Sequence changes in a nanobody directed at a DUF4160 domain-containing protein

The site on the DUF4160 domain-containing protein of a Chloroflexota bacterium posed a problem of mixed chemistry. Aliphatic strand residues lay beside a helix bearing alanines, phenylalanines, a serine and an aspartate, so a binder had to cover nonpolar surface without burying polar groups unpaired. All structures and all shifts in binding described here were computed, and none was checked by experiment.

Target sequence: MPVVLRTRGYVFRFRAIDRSEPPHVHVNGNGGSAKVWLRPVRVAQQRGYSGRRIEEIRRIVQAHSADFEAAWFSFFAR

Starting nanobody (VHH) sequence: QVQLVETGGGLVQPGGSLRLSCTASGFTFDVFFMTWYRQAPGKQRELVAVINTETDRTNYTDSVRGRFTISRDNTKNMVYLQMNSLKPEDTAVYYCNVIPSGSWGQGTQVTVSS

This is the structural model for those sequences.
């Protein structure tokens, strides 16, 4: 279950079970959790985050979207 | 301030080989993957190869699988791309990076021409 970014109290990672889904990243930390699609960047689900936290997460994922797609490629291609 | 320096490019005939090197320095964060990208004239930069820094597992885009090998030196901040059986379509500027990404370096030109 590779971690691809740690920043601002958040941890961004993939789950092996998600292989058949469209590219996305899981977020934990700062009292909540979220699932964020990468194509395009969109918060799919979340729990425990304020609207301000969700917008912060969306901006982080958008800023790192190429990295997250490359990491998805590394983890799930084959 | 992350710095990425690519070397090893050149002019080679189809079927030839080149070994690219990348020195990565200046990290203030954890590096989880090291990568090679390439950009041909008029095209978007595309991922070529990636290596997981914890497990050394690798992956490649289909067009280079079986011909290119990414590796790294565990004792140095270096990543390599061994390119064998080069084709004209491999002509591009090659860039290394890390995940989370640093600023792009200048890249190294690879030209495959008869």

Residues were numbered sequentially along each chain, not by an antibody scheme. In the starting model, binder F32 and F33 (CDR1) and P100 (CDR3) lay against target V3 to L5. Binder F33 also reached the helix, as did framework L47, V50 and N59 (CDR2), and I99 and S101 (CDR3). Every change was made in the binder, on the best design so far, termed the parent sequence.

(1) The first design combined F32L, V50T and I99L. Binder F32 had rested on target V3, V4 and L5, V50 on target F73 and S74, and I99 on target D67, A70 and A71. Together the changes were predicted to disfavor binding. No reliable bound arrangement emerged, and altering three nonpolar contacts at once may have cost too much packing.

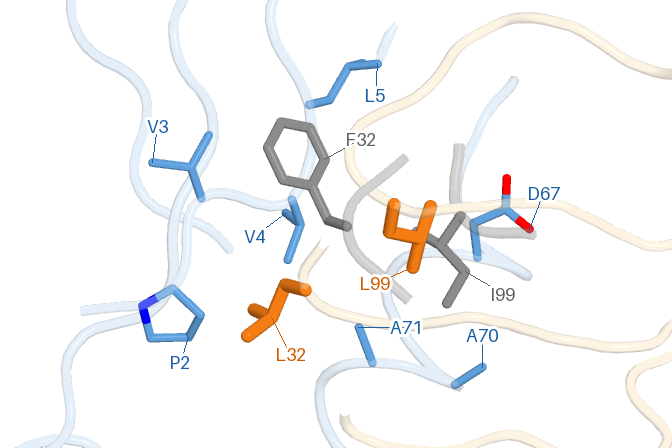
I99L and F32L are shown with old side chains in gray, new ones in orange, and target residues, including V3, V4, L5 and D67, in blue. In every panel, a dashed line is a polar contact in that particular model; the text goes by what most predictions agree on, which may be fewer bonds.

(2) N59S, I99M and P100I came next. Binder N59 had hydrogen-bonded to the backbone of target F73 and A77, I99 had lain on the helix, and P100 on target L5. The variant's predicted affinity sank below that of the parent sequence. Its placement was uncertain, although serine was plausibly too short to preserve the backbone bonds.

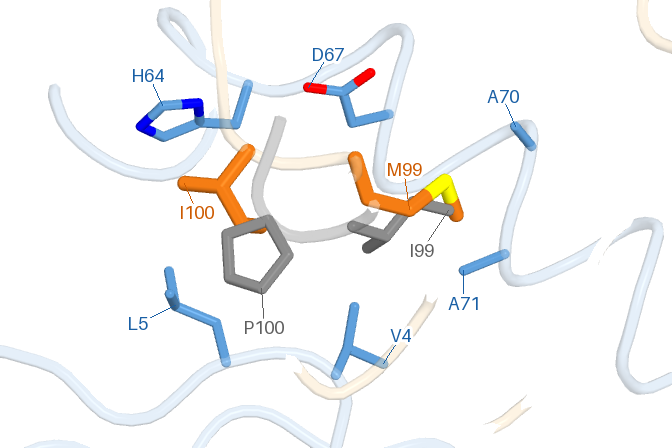
I99M and P100I are shown with target V4, L5, D67, A70 and A71.

(3) I99L, P100T and S101H altered the CDR3 segment that had spanned target L5 and the helix, where binder S101 bonded to target D67 through both backbone and side chain. With these changes in place, the binder was expected to bind more loosely. The complex was not confidently modelled, leaving the responsible change unidentified.

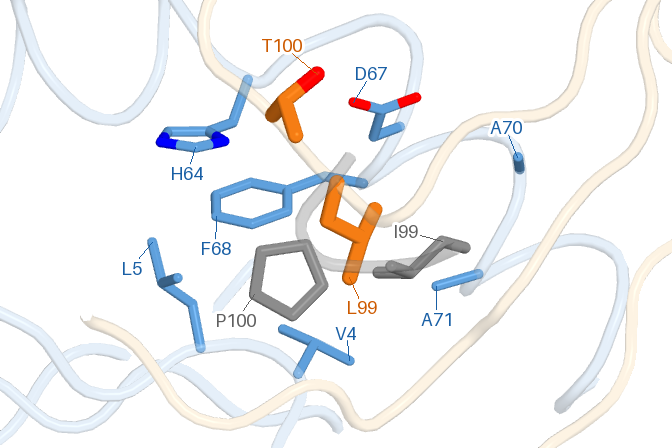
I99L and P100T are shown with target V4, L5, D67 and A71.

(4) F29S, V31I and R57G replaced residues that had made no consistent contact with the target. The set was predicted to disfavor binding, and the starting design remained the parent sequence. No dependable pose was obtained, and the contacts did not explain the loss.

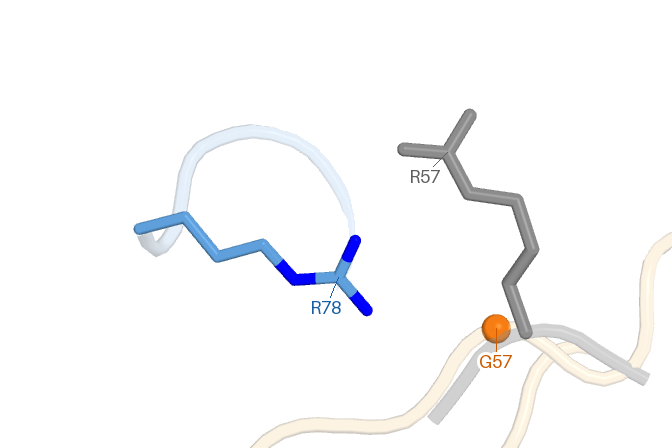
R57G is shown with target R78.

(5) R57G was next combined with F32N and N52A. Of the three original residues, only F32 had steadily engaged the target, at V3, V4 and L5. Predicted affinity rose far above that of the parent sequence, and all three changes were carried forward. The binder shifted, with N32 meeting target P2 and hydrogen-bonding to the backbone of target V3, A52 resting on target F75, and G57 grazing target S74 and A77. Binder F33 exchanged target S74 for P2, F14 and F75, while binder L47 left target A70 and F73. The smaller side chains probably let F33 settle into a fuller hydrophobic environment, although no single change could be credited.

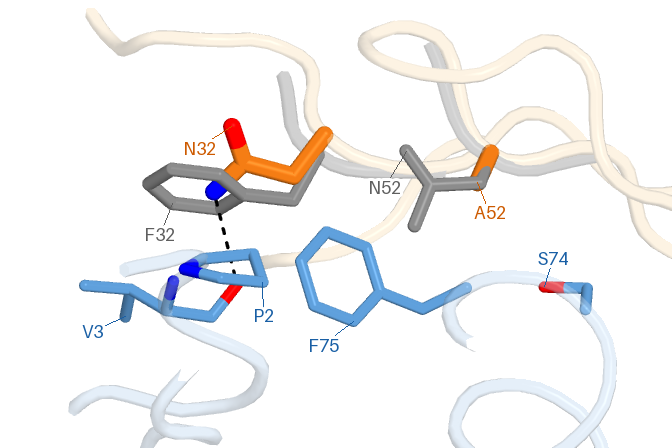
F32N and N52A are shown with target P2, V3, S74 and F75, the earlier binder overlaid on the variant's pose.

(6) N32Y, F33W and P100Q were introduced together. Binder N32 had bonded to the target V3 backbone, F33 had sat among target P2, V4, F14, A71 and F75, and P100 had covered target V3 to L5. So modified, the binder was predicted to bind much more loosely. It could not be placed with confidence, perhaps because two enlarged neighbors overfilled a closely fitted region.

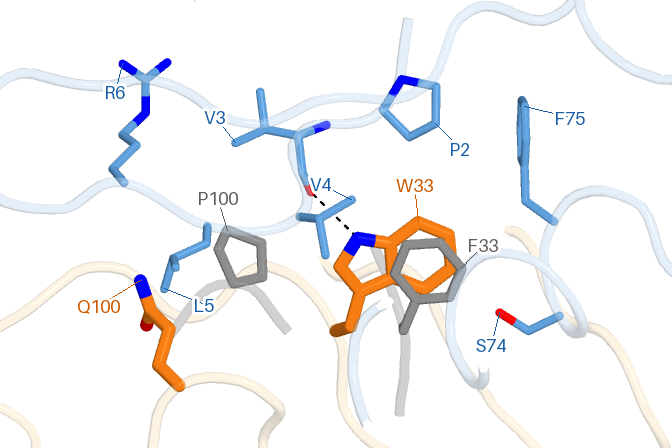
F33W and P100Q are shown with target P2, V3, V4, L5 and F75.

(7) This design carried F29N, F33V and A52V. Binder F29 had brushed target R6, F33 had occupied the hydrophobic cluster, and A52 had met target F75. The changes were computed to disfavor binding strongly. The pose moved, leaving N29 without a steady partner, V33 barely reaching target S74, and V52 against that same serine. Binder L47 and N59 regained, respectively, packing and a backbone bond at target F73, but N32 lost target P2 and V3, and binder Y37 lost its packing on target D67. Removing the F33 ring may have released the anchor of the parent pose.

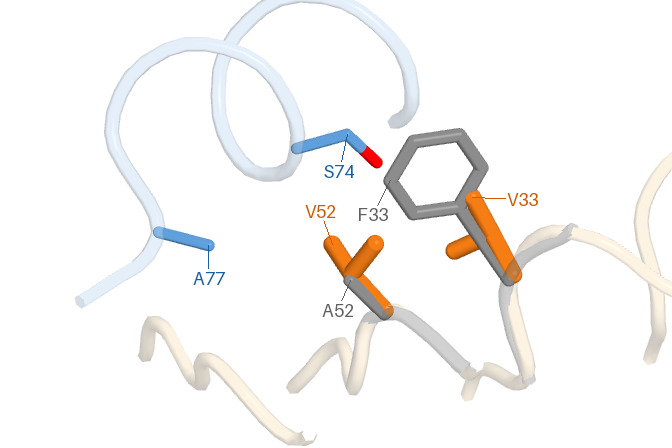
F33V and A52V are shown with target S74 and A77, the earlier binder overlaid on the variant's pose.

(8) E54I, G57R and N59R changed CDR2. Binder E54 had contacted target F75, G57 had skimmed target S74 and A77, and N59 had lain on target A70, F73 and S74. Predicted affinity fell far below that of the parent sequence. Although R57 bonded to the backbone of target F76, I54 scarcely reached target F75, and R59, resting on target F73, came near target R39. Repulsion between these like charges and thinner packing probably outweighed the new bond.

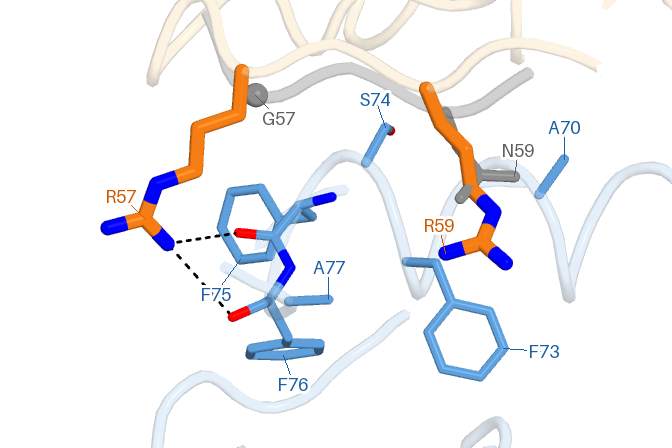
N59R and G57R are shown with target A70 and F73 through A77.

(9) N32T, V50L and G57R replaced, respectively, the partner of the target V3 backbone, a valine on target A70 and S74, and the glycine beside target A77. Once they were made, the binder was expected to hold the target far more loosely. No trustworthy pose resulted. Threonine may have missed the backbone bond, and the larger CDR2 residues may have crowded the helix.

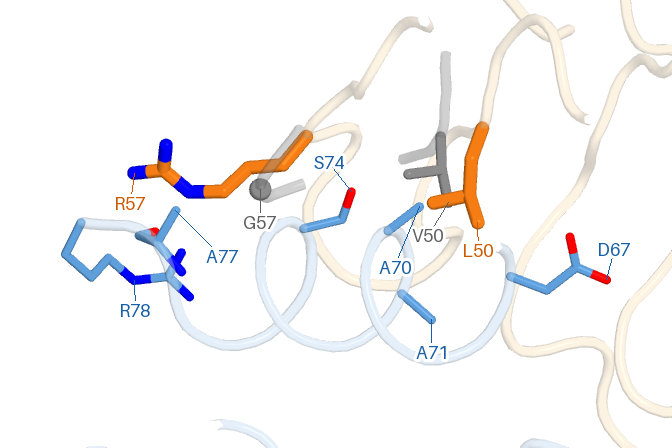
V50L and G57R are shown with target A70, A71, S74 and A77.

(10) F33L, G57R and I99L involved the ring in the hydrophobic cluster, the glycine near the helix end, and an isoleucine on target V4. This combination was predicted to disfavor binding heavily. The bound geometry was unresolved, but leucine plausibly filled the cluster less completely than phenylalanine.

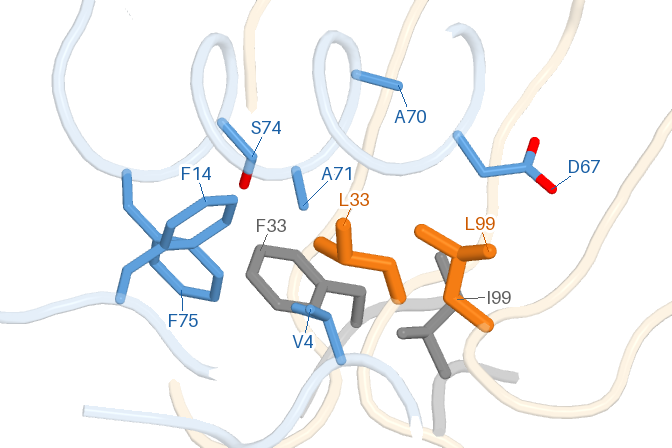
F33L and I99L are shown with target V4, F14, D67, A71 and F75.

(11) N32F and A52N restored two starting residues, accompanied by I99L. Binder N32 had engaged target P2 and V3, A52 had touched target F75, and I99 target V4. Computed affinity dropped far beneath that of the parent sequence. No placement was convincing. As in design 4, G57 without N32 and A52 did not suffice, suggesting that one or both mattered.

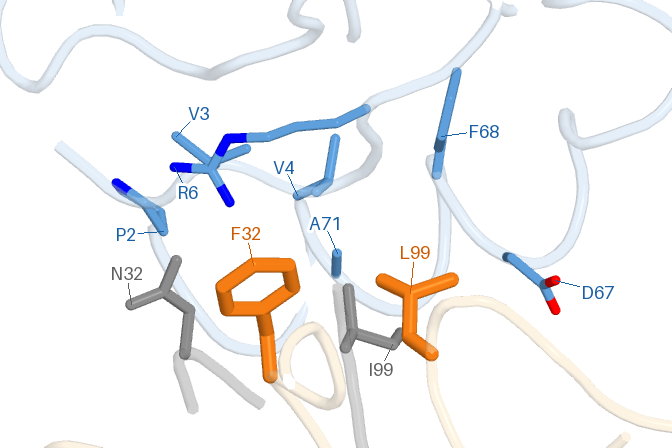
N32F and I99L are shown with target P2, V3, V4 and D67.

(12) V50A, G57S and I99M followed. Binder V50 had covered target A70 and S74, G57 had lightly met target S74 and A77, and I99 had met target V4. With these substitutions, the binder was predicted to bind much less tightly. A50 kept only target A70, S57 remained marginal, and M99 reached target V4, D67 and A71. Binder L47 gained target A70 as N59 lost it, and binder E54 and T55 both left target F75. Looser CDR2 packing apparently cost more than methionine added.

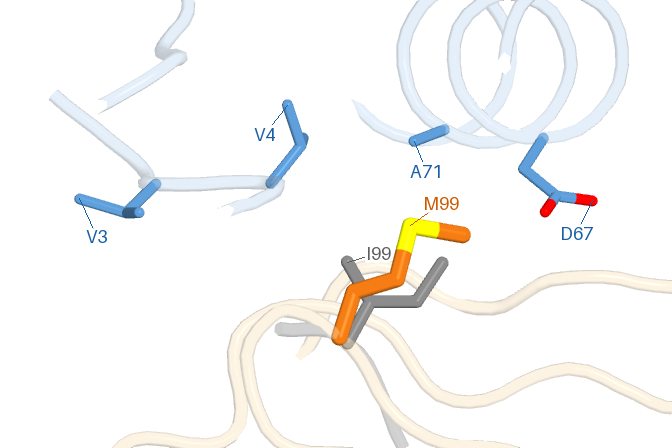
I99M is shown with target V3, V4, D67 and A71.

(13) V50S, T58S and I99Y replaced the valine on the target helix, a threonine grazing target F73, S74 and A77, and the isoleucine on target V4. In the prediction, they strongly disfavored binding. Both serines made only glancing contacts, and binder N59 lost target A70. Y99 lay against target D67 and hydrogen-bonded to it, but left target V4. The polar bond seemed a poor exchange for nonpolar packing.

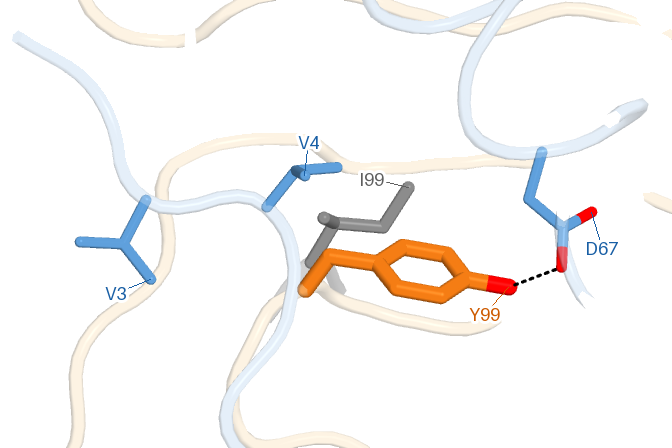
I99Y is shown with target V3, V4 and D67.

(14) This design contained T55N, G57Q and N59Y. Binder T55 had rested on target F75, G57 had bordered target S74 and A77, and N59 had covered target A70, F73 and S74. Modelled affinity sank far below that of the parent sequence. Yet N55 bonded to the target F75 backbone, the backbones of binder Q57 and A52 bonded to target S74, Q57 met target A77, and Y59 kept the former partners. These contacts did not account for the loss.

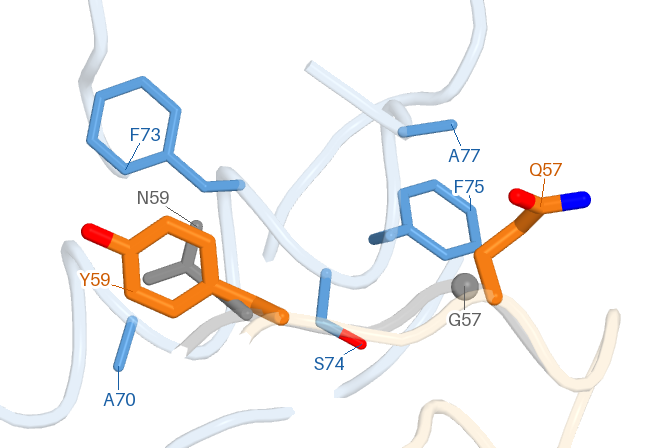
N59Y and G57Q are shown with target A70, F73, S74, F75 and A77.

(15) F29D, I99L and P100G were combined. Binder F29 had only brushed target R6, I99 had touched target V4, and P100 had lain along target V3 to L5. Once so changed, the binder was predicted to bind more tightly, and this design became the parent sequence. D29 formed a salt bridge with target R6, L99 contacted target V4 and D67, and G100 kept faint contact with target V4 and L5. The charge pair was a plausible source of the gain, although it was not tested alone. I99L had also appeared in four weaker predictions, so its own effect remained unclear.

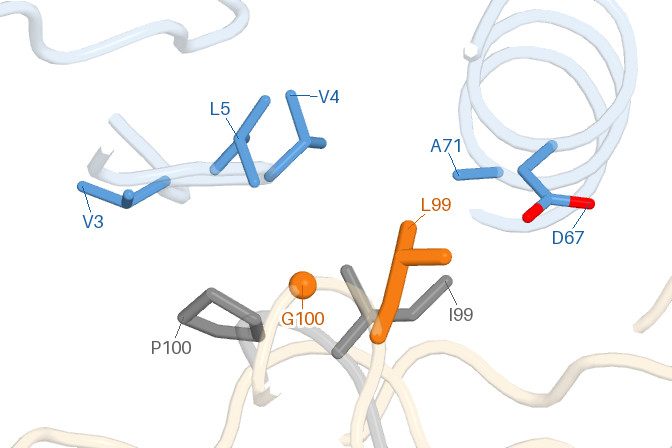
I99L and P100G are shown with target V3, V4, L5, D67 and A71.

(16) V50A, A52D and L99Q came next. Binder V50 had sat on target A70, A71 and S74, A52 on target S74 and F75, and L99 on target V4 and D67. The changes were expected to disfavor binding greatly. No reliable complex was obtained. Reduced nonpolar bulk and a carboxylate beside target F75 were both plausible liabilities.

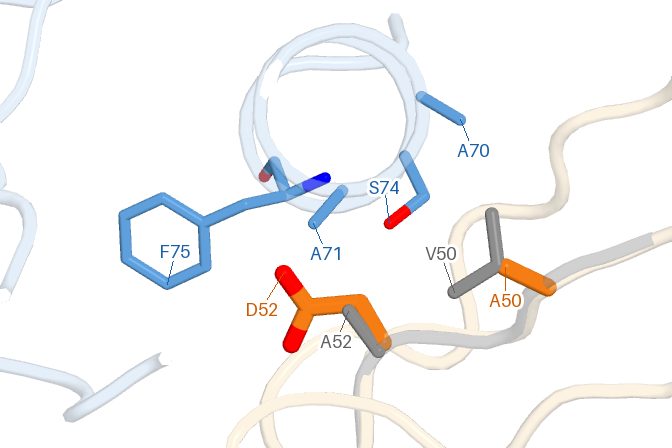
V50A and A52D are shown with target A70, A71, S74 and F75, the variant overlaid on the parent pose.

(17) I51Y, T58Y and L99Y introduced three tyrosines. Binder I51 and T58 had only skirted the region around target S74, whereas L99 had bridged target V4 and D67. Predicted affinity fell far short of that of the parent sequence. The pose was indeterminate. Tyrosine may have suited position 99 poorly, as in design 13, or the other rings may have distorted CDR2.

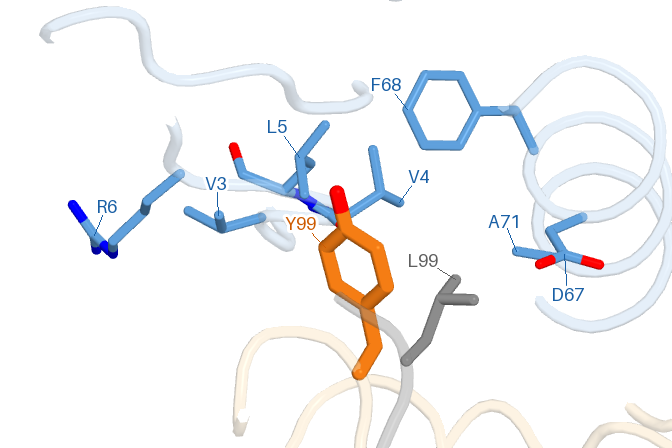
L99Y is shown with target V4, L5, D67 and A71, the variant overlaid on the parent pose.

(18) N32S, V50G and G57Q replaced the asparagine at target P2 and V3, the valine on target A70, A71 and S74, and the glycine near target A77. With them in place, the binder was computed to bind far more loosely. Its position was uncertain, but serine may have fallen short of the target backbone, and G50 may have left a gap over the helix.

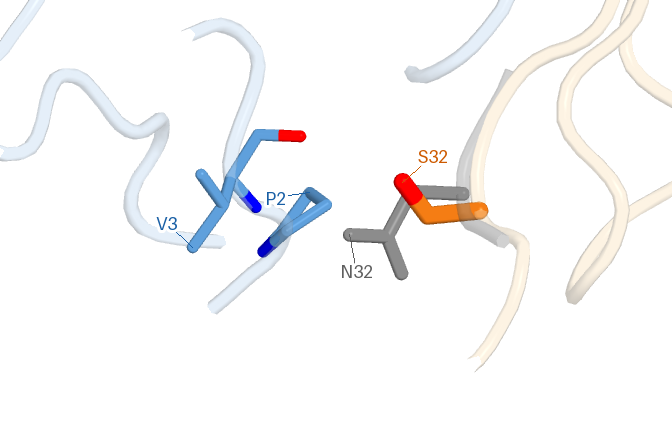
N32S is shown with target P2 and V3, the variant overlaid on the parent pose.

Design 15 was the best overall, carrying F32N, N52A and R57G together with F29D, I99L and P100G. Its interface was modelled with confidence, and its predicted binding far exceeded that of the starting nanobody.

Final sequence: QVQLVETGGGLVQPGGSLRLSCTASGFTDDVNFMTWYRQAPGKQRELVAVIATETDGTNYTDSVRGRFTISRDNTKNMVYLQMNSLKPEDTAVYYCNVLGSGSWGQGTQVTVSS

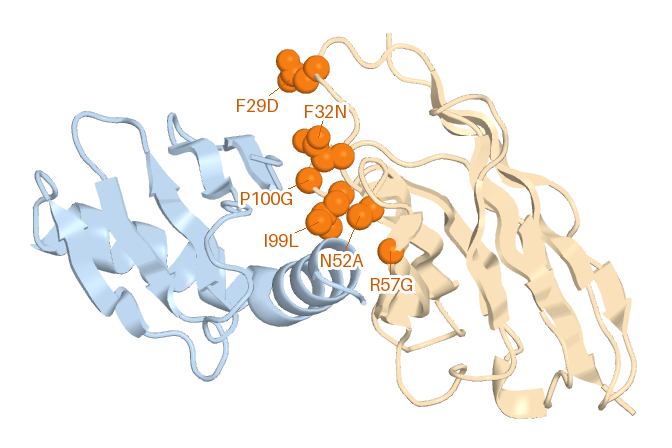
The whole final complex is shown with the target in pale blue, the binder in pale orange, and side chains differing from the start as orange spheres.

The predictions favored an interface centered on binder F33, set among target P2, V4, F14, A71 and F75, with medium aliphatic residues at binder position 50 against the helix and position 99 against target V4. Around this core they favored matched polar groups: binder N32 at the target V3 backbone, D29 opposite target R6, and framework Y37, never varied, hydrogen-bonded to target D67. In CDR2 they preferred small residues at 52 and 57, with E54 and T55 on target F75 and neutral N59 along the helix. Features to avoid, inferred only from changes made in groups, were replacing N32, resizing F33 or V50, enlarging A52 or G57, placing polar or aromatic residues at 99, and bringing positive charge near target R39. Additional modelled hydrogen bonds did not rescue designs that departed from this compact fit.